Biochemist: The target is phosphopantetheine adenylyltransferase from Herpetosiphon aurantiacus: MTIAVYPASFDPITNGHLDVAARASRLFDELVLAVAHRPYKKLLFTTEQRIAMIRESVAHLPNVRVDAFSSLVVEYALEIGATVLVRGLRAATDFEHEFQMAHINHHLAPTLDTVCLMADQRFTLLSSSAVREIAAYGGDVSSFVPAHIALALKQAYQTHEESRA

The starting minibinder is: MEVEIEIIKKTEDEYEFYLKYGDNKILVKAKRISPDKLGMIGIYDAESGKVPAMFIIPKFSFEKVKELAEKFVKSLN

Predicted structure:
Amino acid sequence: MTIAVYPASFDPITNGHLDVAARASRLFDELVLAVAHRPYKKLLFTTEQRIAMIRESVAHLPNVRVDAFSSLVVEYALEIGATVLVRGLRAATDFEHEFQMAHINHHLAPTLDTVCLMADQRFTLLSSSAVREIAAYGGDVSSFVPAHIALALKQAYQTHEESRA
Amino acid sequence: MEVEIEIIKKTEDEYEFYLKYGDNKILVKAKRISPDKLGMIGIYDAESGKVPAMFIIPKFSFEKVKELAEKFVKSLN
């Protein structure tokens, strides 16, 4: 039984992340989408909100579950018995960073494999920060995230939005 | 339906082979990286040459590389 971990902030999860998750769920026996709980970072959604949004987004994938962690990702992976880290690559420049991180992770956990899945061409420029920026200016994000997340983004920015008089 | 393999190169530290499963064909290039004993596995679409996946593994062997590549090509269905 192979357990894989896909760690990220997921603030929010995007269709790019969901593509990687779906592909990883076909490669491994169990996939954990691990929400990074970083209370010192300025995030749009709480950890609980991000977990709920992801669970709804992946409810159709029977071998995928959602969890949160605060530790180093390698420590979390070892704790739950995972032997694979999943990463998404959007561009060639991401490759060097992921290779450097794999070297560091190997030092900390010598048995941990890393798999990097190249983003579908549809999602090569898609990021959570881009989605948040579009939503903050009232733009339509319905093609970048599931509907429940598009609604959550709209609601998150409505209470602080002021029009010029 | 079974995985078909065509070995191009197989040395102590480097493997290159095709895998075919149904209508999917991938080229696998794998290399041991001596200083850290990590293995790097690039998986390419055989027709386009694009890299749809890469594995970085601590225990490099032909059996491990073949196992991961077979999982990958089967997952493309």

Structural biologist: All structures and effects here are a model's predictions, plausible but unmeasured.

Biochemist: Is the binder's I33→F/M54→E deleterious to binding?

Structural biologist: Yes, severely so in the prediction. Loop residue I33 originally rests on target F99, and strand residue M54 on target F95. The variant has no reliable placement. A charge beside F95 may be costly, but the swaps aren't separated.

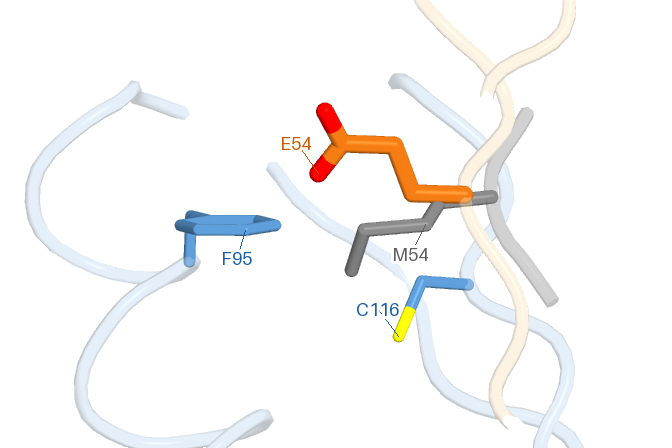
M54→E overlaid on the earlier pose near F95 and C116, with the old side chain gray, the new orange and target residues blue. Each close-up shows one of several predicted models, with close polar atoms joined by dashes; the text follows the consensus of the predictions, so the two can differ.

Biochemist: Is the binder worse after D36→H/F55→E than the running best?

Structural biologist: Yes, it is predicted to bind far worse. D36 hydrogen-bonds to target H103 and F55 covers target V115; afterward no dependable pose emerges. Glutamate probably suits that nonpolar valine poorly. The starting design stays.

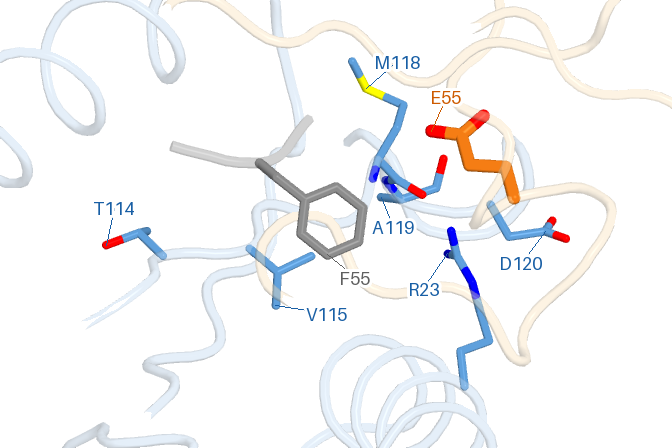
F55→E overlaid on the earlier pose, near target R23, V115 and M118.

Biochemist: Real talk, is L38→F/V51→L bad news for binding?

Structural biologist: No, good news: predicted binding rises, and both carry forward. In the binder's loop, F38 keeps leucine's contacts with target H103 and H106 and adds F99 and A102. The broader ring plausibly covers that helix better. Position 51 still only grazes target M118.

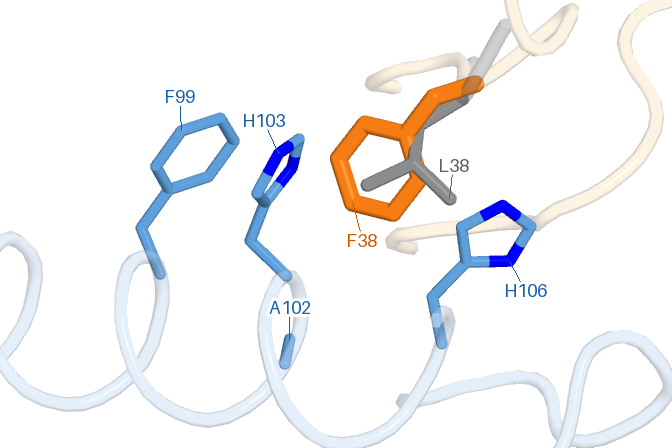
L38→F beside target F99, A102, H103 and H106.

Biochemist: Say whether M54→I/P58→T hurts or helps.

Structural biologist: It helps in the model, giving a new running best. I54 retains the contact with target F95 and the backbone bond to C116. Loop residue T58 gives up proline's contact with target L112 but hydrogen-bonds to D113 through both backbone and side chain. Proline cannot donate such bonds, which may explain the gain.

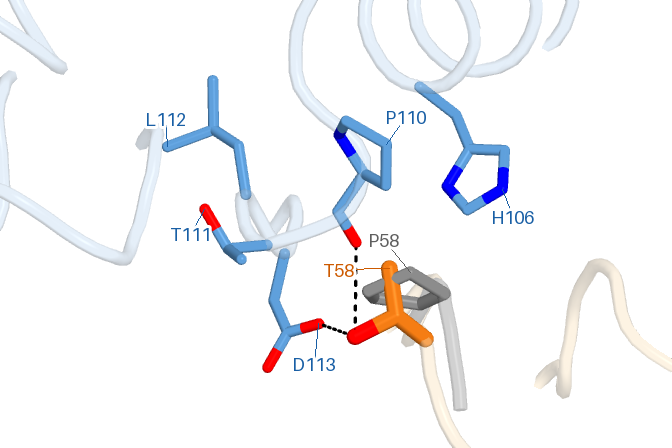
P58→T beside target H106, P110, L112 and D113.

Biochemist: Does A53→F/K64→N leave binding unchanged?

Structural biologist: No, predicted binding drops sharply, with no trustworthy pose. Strand residue A53 lies just within reach of target C116, L117 and M118, where a ring may not fit. Asparagine also removes the charge behind helix residue K64's salt bridge to target D113.

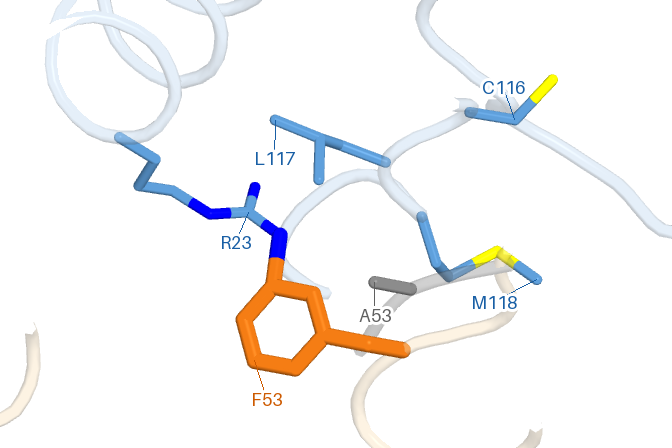
A53→F near target R23, C116, L117 and M118.

Biochemist: If I54→G/I56→V were the only difference from the running best, would binding remain the same?

Structural biologist: No, it is expected to fall greatly. These isoleucines cover target F95, F99 and A102 while their backbones pair with the target's strand. The variant finds no convincing position, perhaps because both swaps remove nonpolar surface and glycine loosens the strand.

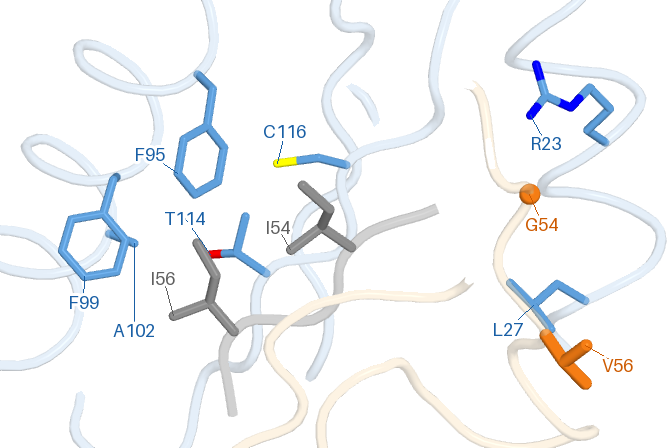
I54→G/I56→V overlaid on the earlier pose, near target F95, F99 and A102.

Biochemist: Is L51→F/P52→A/T58→A/K64→E deleterious?

Structural biologist: Yes, strongly, by prediction. F51 gains packing against target L89 and M118, but A52 loses the backbone bond to target R23. A58 keeps only its backbone bond to target D113, and E64 loses the salt bridge there. Those polar losses probably outweigh the added packing.

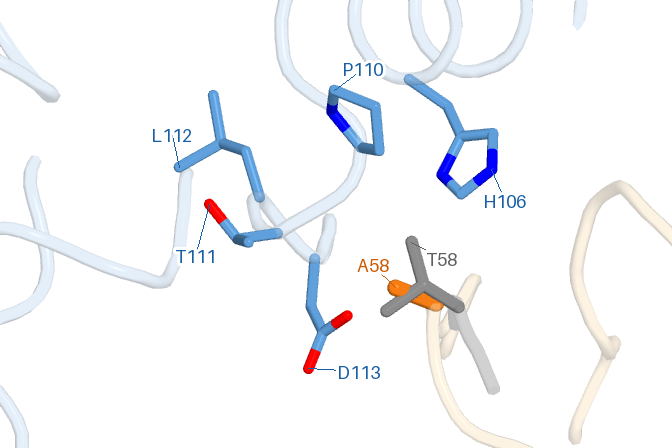
T58→A beside target H106, P110 and D113.

Biochemist: Is the binder worse after F38→Y/I57→F?

Structural biologist: Yes, its modelled binding is far worse. Y38 hydrogen-bonds to target A102's backbone, and the pose shifts. Position 57 leaves target D113 for the F95 and F99 patch, F55 now pairs with target C116, and P52 loses its bonds to target R23 and M118. The strand appears to slip out of register.

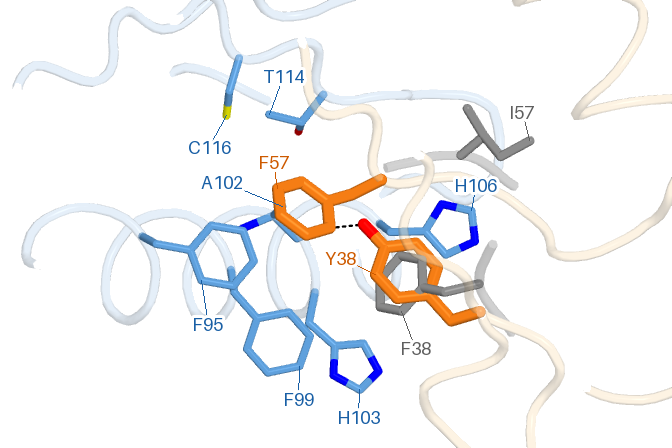
F38→Y/I57→F among target F95, F99, A102, H106 and T114.

Biochemist: Is F38→Y/I54→V bad news?

Structural biologist: No, the predicted news is neutral, so the running best stays. Y38 keeps target H106 but loses A102 and H103, while V54 preserves isoleucine's contacts. Tyrosine's tolerance here points toward I57→F as the previous step's problem.

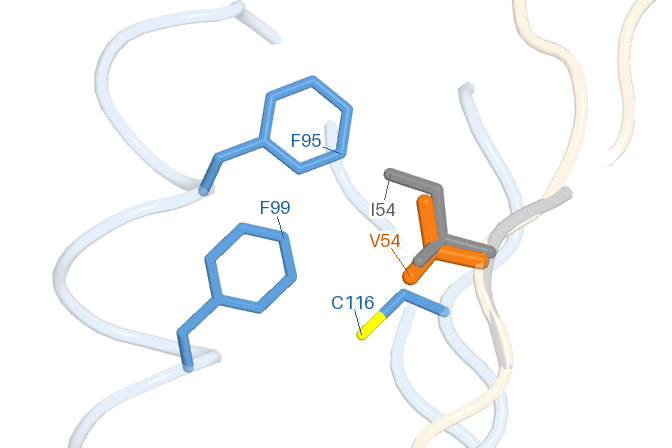
I54→V beside target F95, F99 and C116.

Biochemist: Does I56→V/I57→T hurt or help?

Structural biologist: It hurts predicted binding badly. V56 keeps target F99 and A102 and even reaches F95, while T57 replaces packing against target D113 with a hydrogen bond. These contacts don't explain the loss.

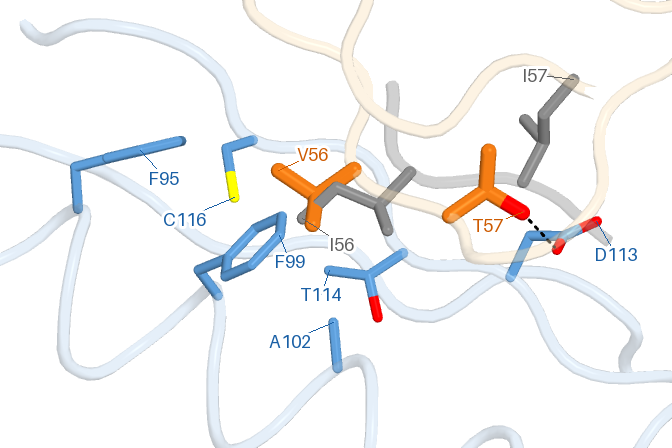
I56→V/I57→T near target F95, F99, A102 and D113.

Biochemist: Does F38→R/I54→A/K64→R/K71→E leave binding unchanged?

Structural biologist: No, computed binding falls steeply. R38 hydrogen-bonds to target H103 but loses A102, and A54 no longer reaches target F95. R64 preserves the salt bridge, and helix position 71 still skims target L27. Lost nonpolar coverage is a plausible cause.

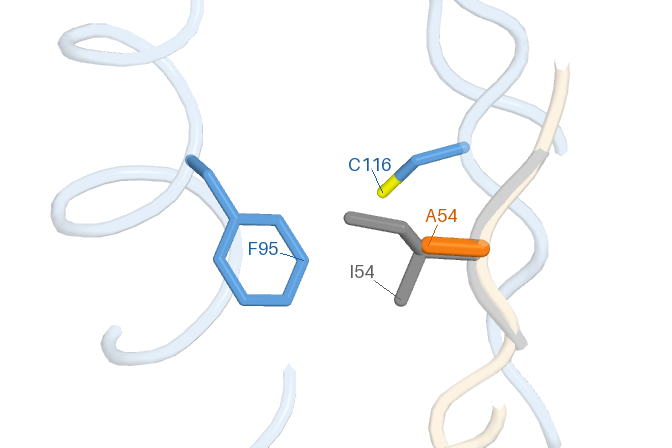
I54→A beside target F95 and C116.

Biochemist: With only L51→P/I54→M changed, would binding remain the same?

Structural biologist: No, the model has it decreasing. P51 settles against target M118 and A119, and M54 keeps target F95 while adding packing on C116. However, P52 loses its backbone bond to target R23; adjacent prolines may constrain that segment awkwardly.

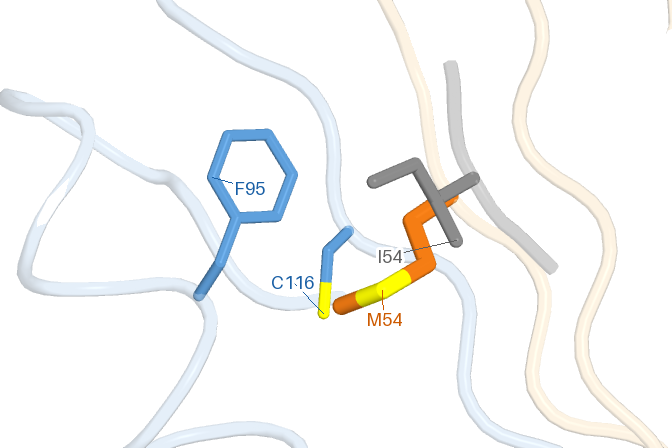
I54→M beside target F95 and C116.

Biochemist: Is F17→L/I56→F deleterious?

Structural biologist: No, it is predicted to be advantageous, and both are kept. F56 retains target F99 and A102 and extends over F95, E98, T114 and C116, apparently filling the space between helix and strand. Position 17 makes no lasting target contact either way. Elsewhere, binder D36 gains a hydrogen bond to target H106, and binder K71 settles against target L27.

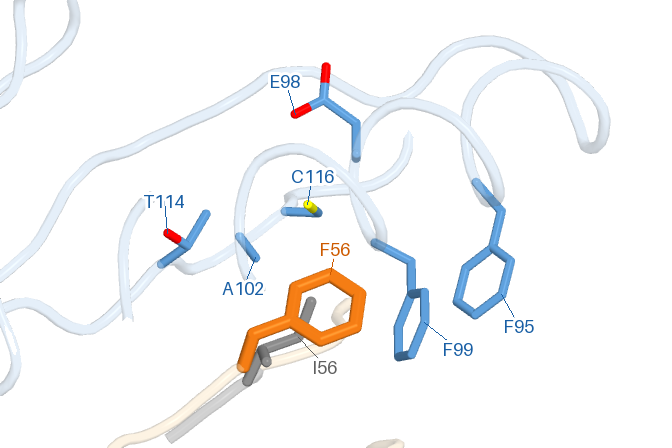
I56→F among target F95, E98, F99, A102, T114 and C116.

Biochemist: Is the binder worse after K50→L/I57→Q?

Structural biologist: Yes, much worse in the prediction. Loop position 50 loses a faint contact with target Q121. Q57 still lies against target D113, but binder K64's salt bridge to it disappears, so glutamine may disturb that pairing.

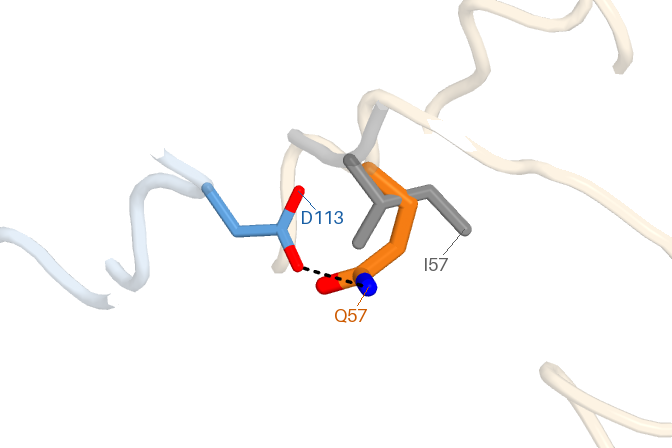
I57→Q beside target D113.

Biochemist: Frankly, is I33→P/M40→L/F55→H/I57→L bad news?

Structural biologist: Yes, predicted binding suffers heavily. The original residues touch target F99, F95, V115 and D113, respectively. The variant cannot be placed reliably, so no single swap can take the blame.

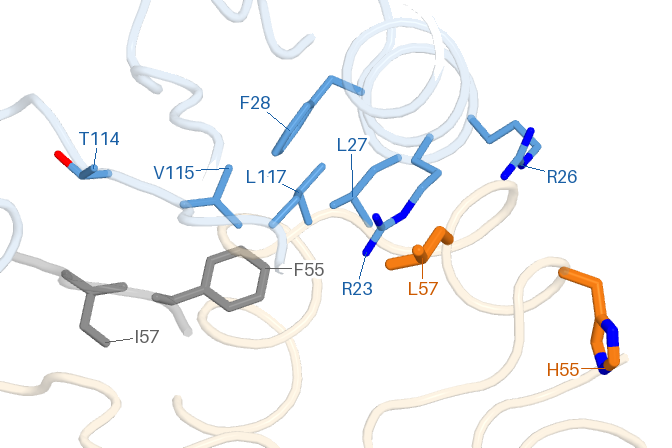
F55→H/I57→L overlaid on the earlier pose, near target L27, F28, T114 and V115.

Biochemist: Say whether F38→M/F56→I/I57→L/T58→S hurts or helps.

Structural biologist: It hurts, according to the model. M38 loses target A102, and I56's packing shrinks to target F99 and A102. L57 still meets target D113; S58 keeps threonine's hydrogen bonds but loses its packing against target H106 and P110. Reduced coverage probably contributes.

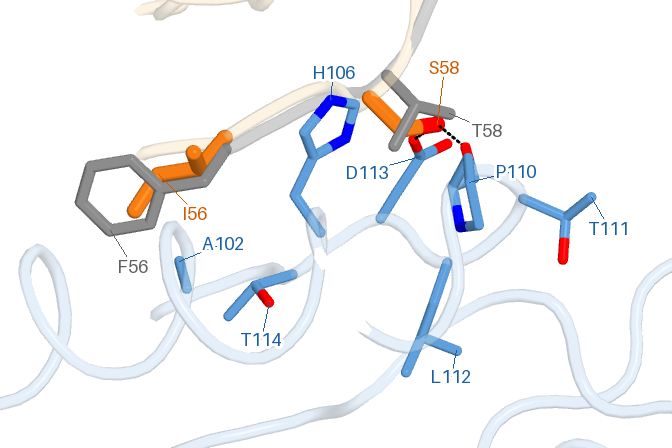
F56→I/T58→S near target A102, H106, P110 and D113.

Biochemist: Does F55→Y/K71→N leave binding unchanged?

Structural biologist: Yes, predicted binding is about the same, and neither is kept. Y55 covers target V115 as phenylalanine does, suggesting room for the hydroxyl. N71 has only a glancing contact with target L27, at little apparent cost.

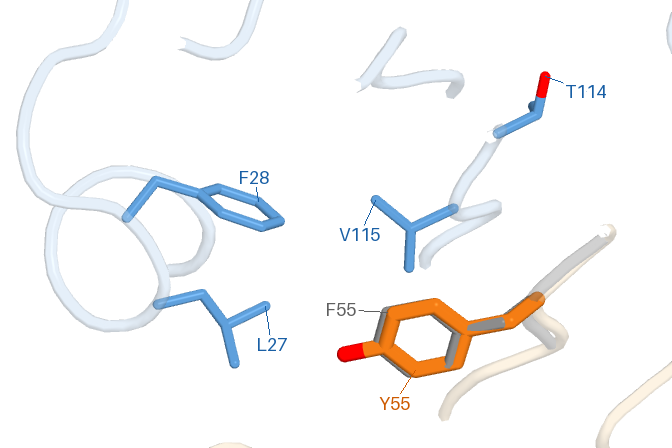
F55→Y near target L27, F28, T114 and V115.

Biochemist: If M40→I/P52→L/T58→N/K71→R were the only difference, would binding remain the same?

Structural biologist: No, it is predicted to increase, and all are kept. Strand position 40 moves from target F95 to F99. L52 loses the bond to target R23 but stays paired with M118, which binder L51 now leans on. R71 keeps target L27. N58 retains bonds to target D113 and P110's backbone, adding H106 and L112's backbone. Its amide, both donor and acceptor, seems well suited here, though its share isn't isolated.

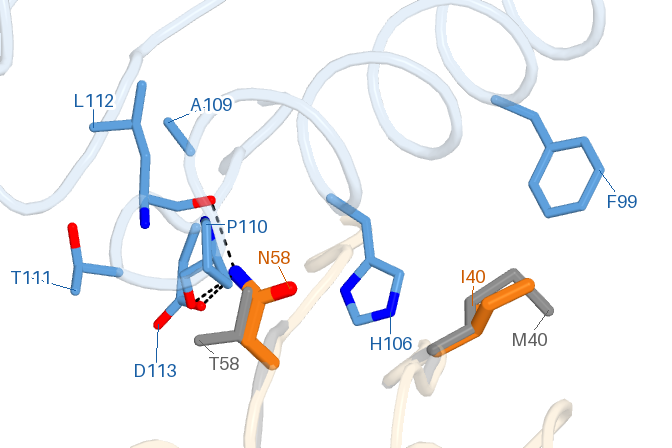
M40→I/T58→N near target F99, H106, P110, L112 and D113.

Biochemist: Which design is best overall?

Structural biologist: That one, with predicted binding far better than the start's: MEVEIEIIKKTEDEYELYLKYGDNKILVKAKRISPDKFGIIGIYDAESGKLLAIFFINKFSFEKVKELAERFVKSLN

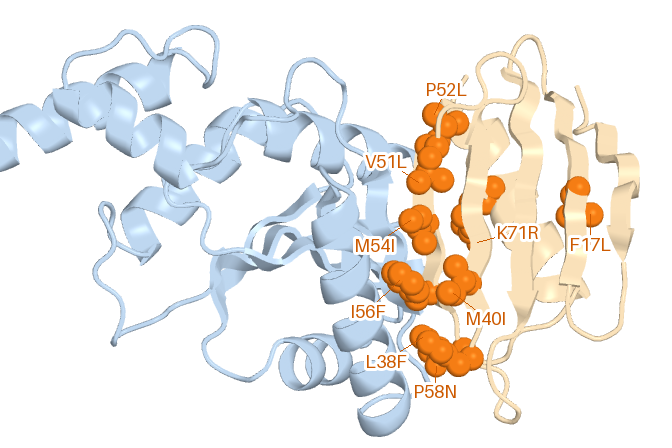
The final complex, with the target pale blue, the binder pale orange and side chains changed from the start as orange spheres.

Biochemist: What does this target want from a binder?

Structural biologist: The predictions favor a binder strand whose backbone at 52, 54 and 56 pairs with target M118, C116 and T114. Nonpolar side chains then cover the target helix from F95 to H106: isoleucine or valine at binder 54, phenylalanine at 56 and an aromatic ring at 38, supported by I33 and I40. Phenylalanine or tyrosine at binder 55 covers target V115. Around target D113, they favor binder I57, a hydrogen-bonding asparagine or threonine at 58, and K64's salt bridge.

They disfavor tiny or acidic residues at binder 54, valine at 56, glutamate or histidine at 55, replacing I57, and removing the positive charge at 64. These swaps all come in groups, so each preference is an inference.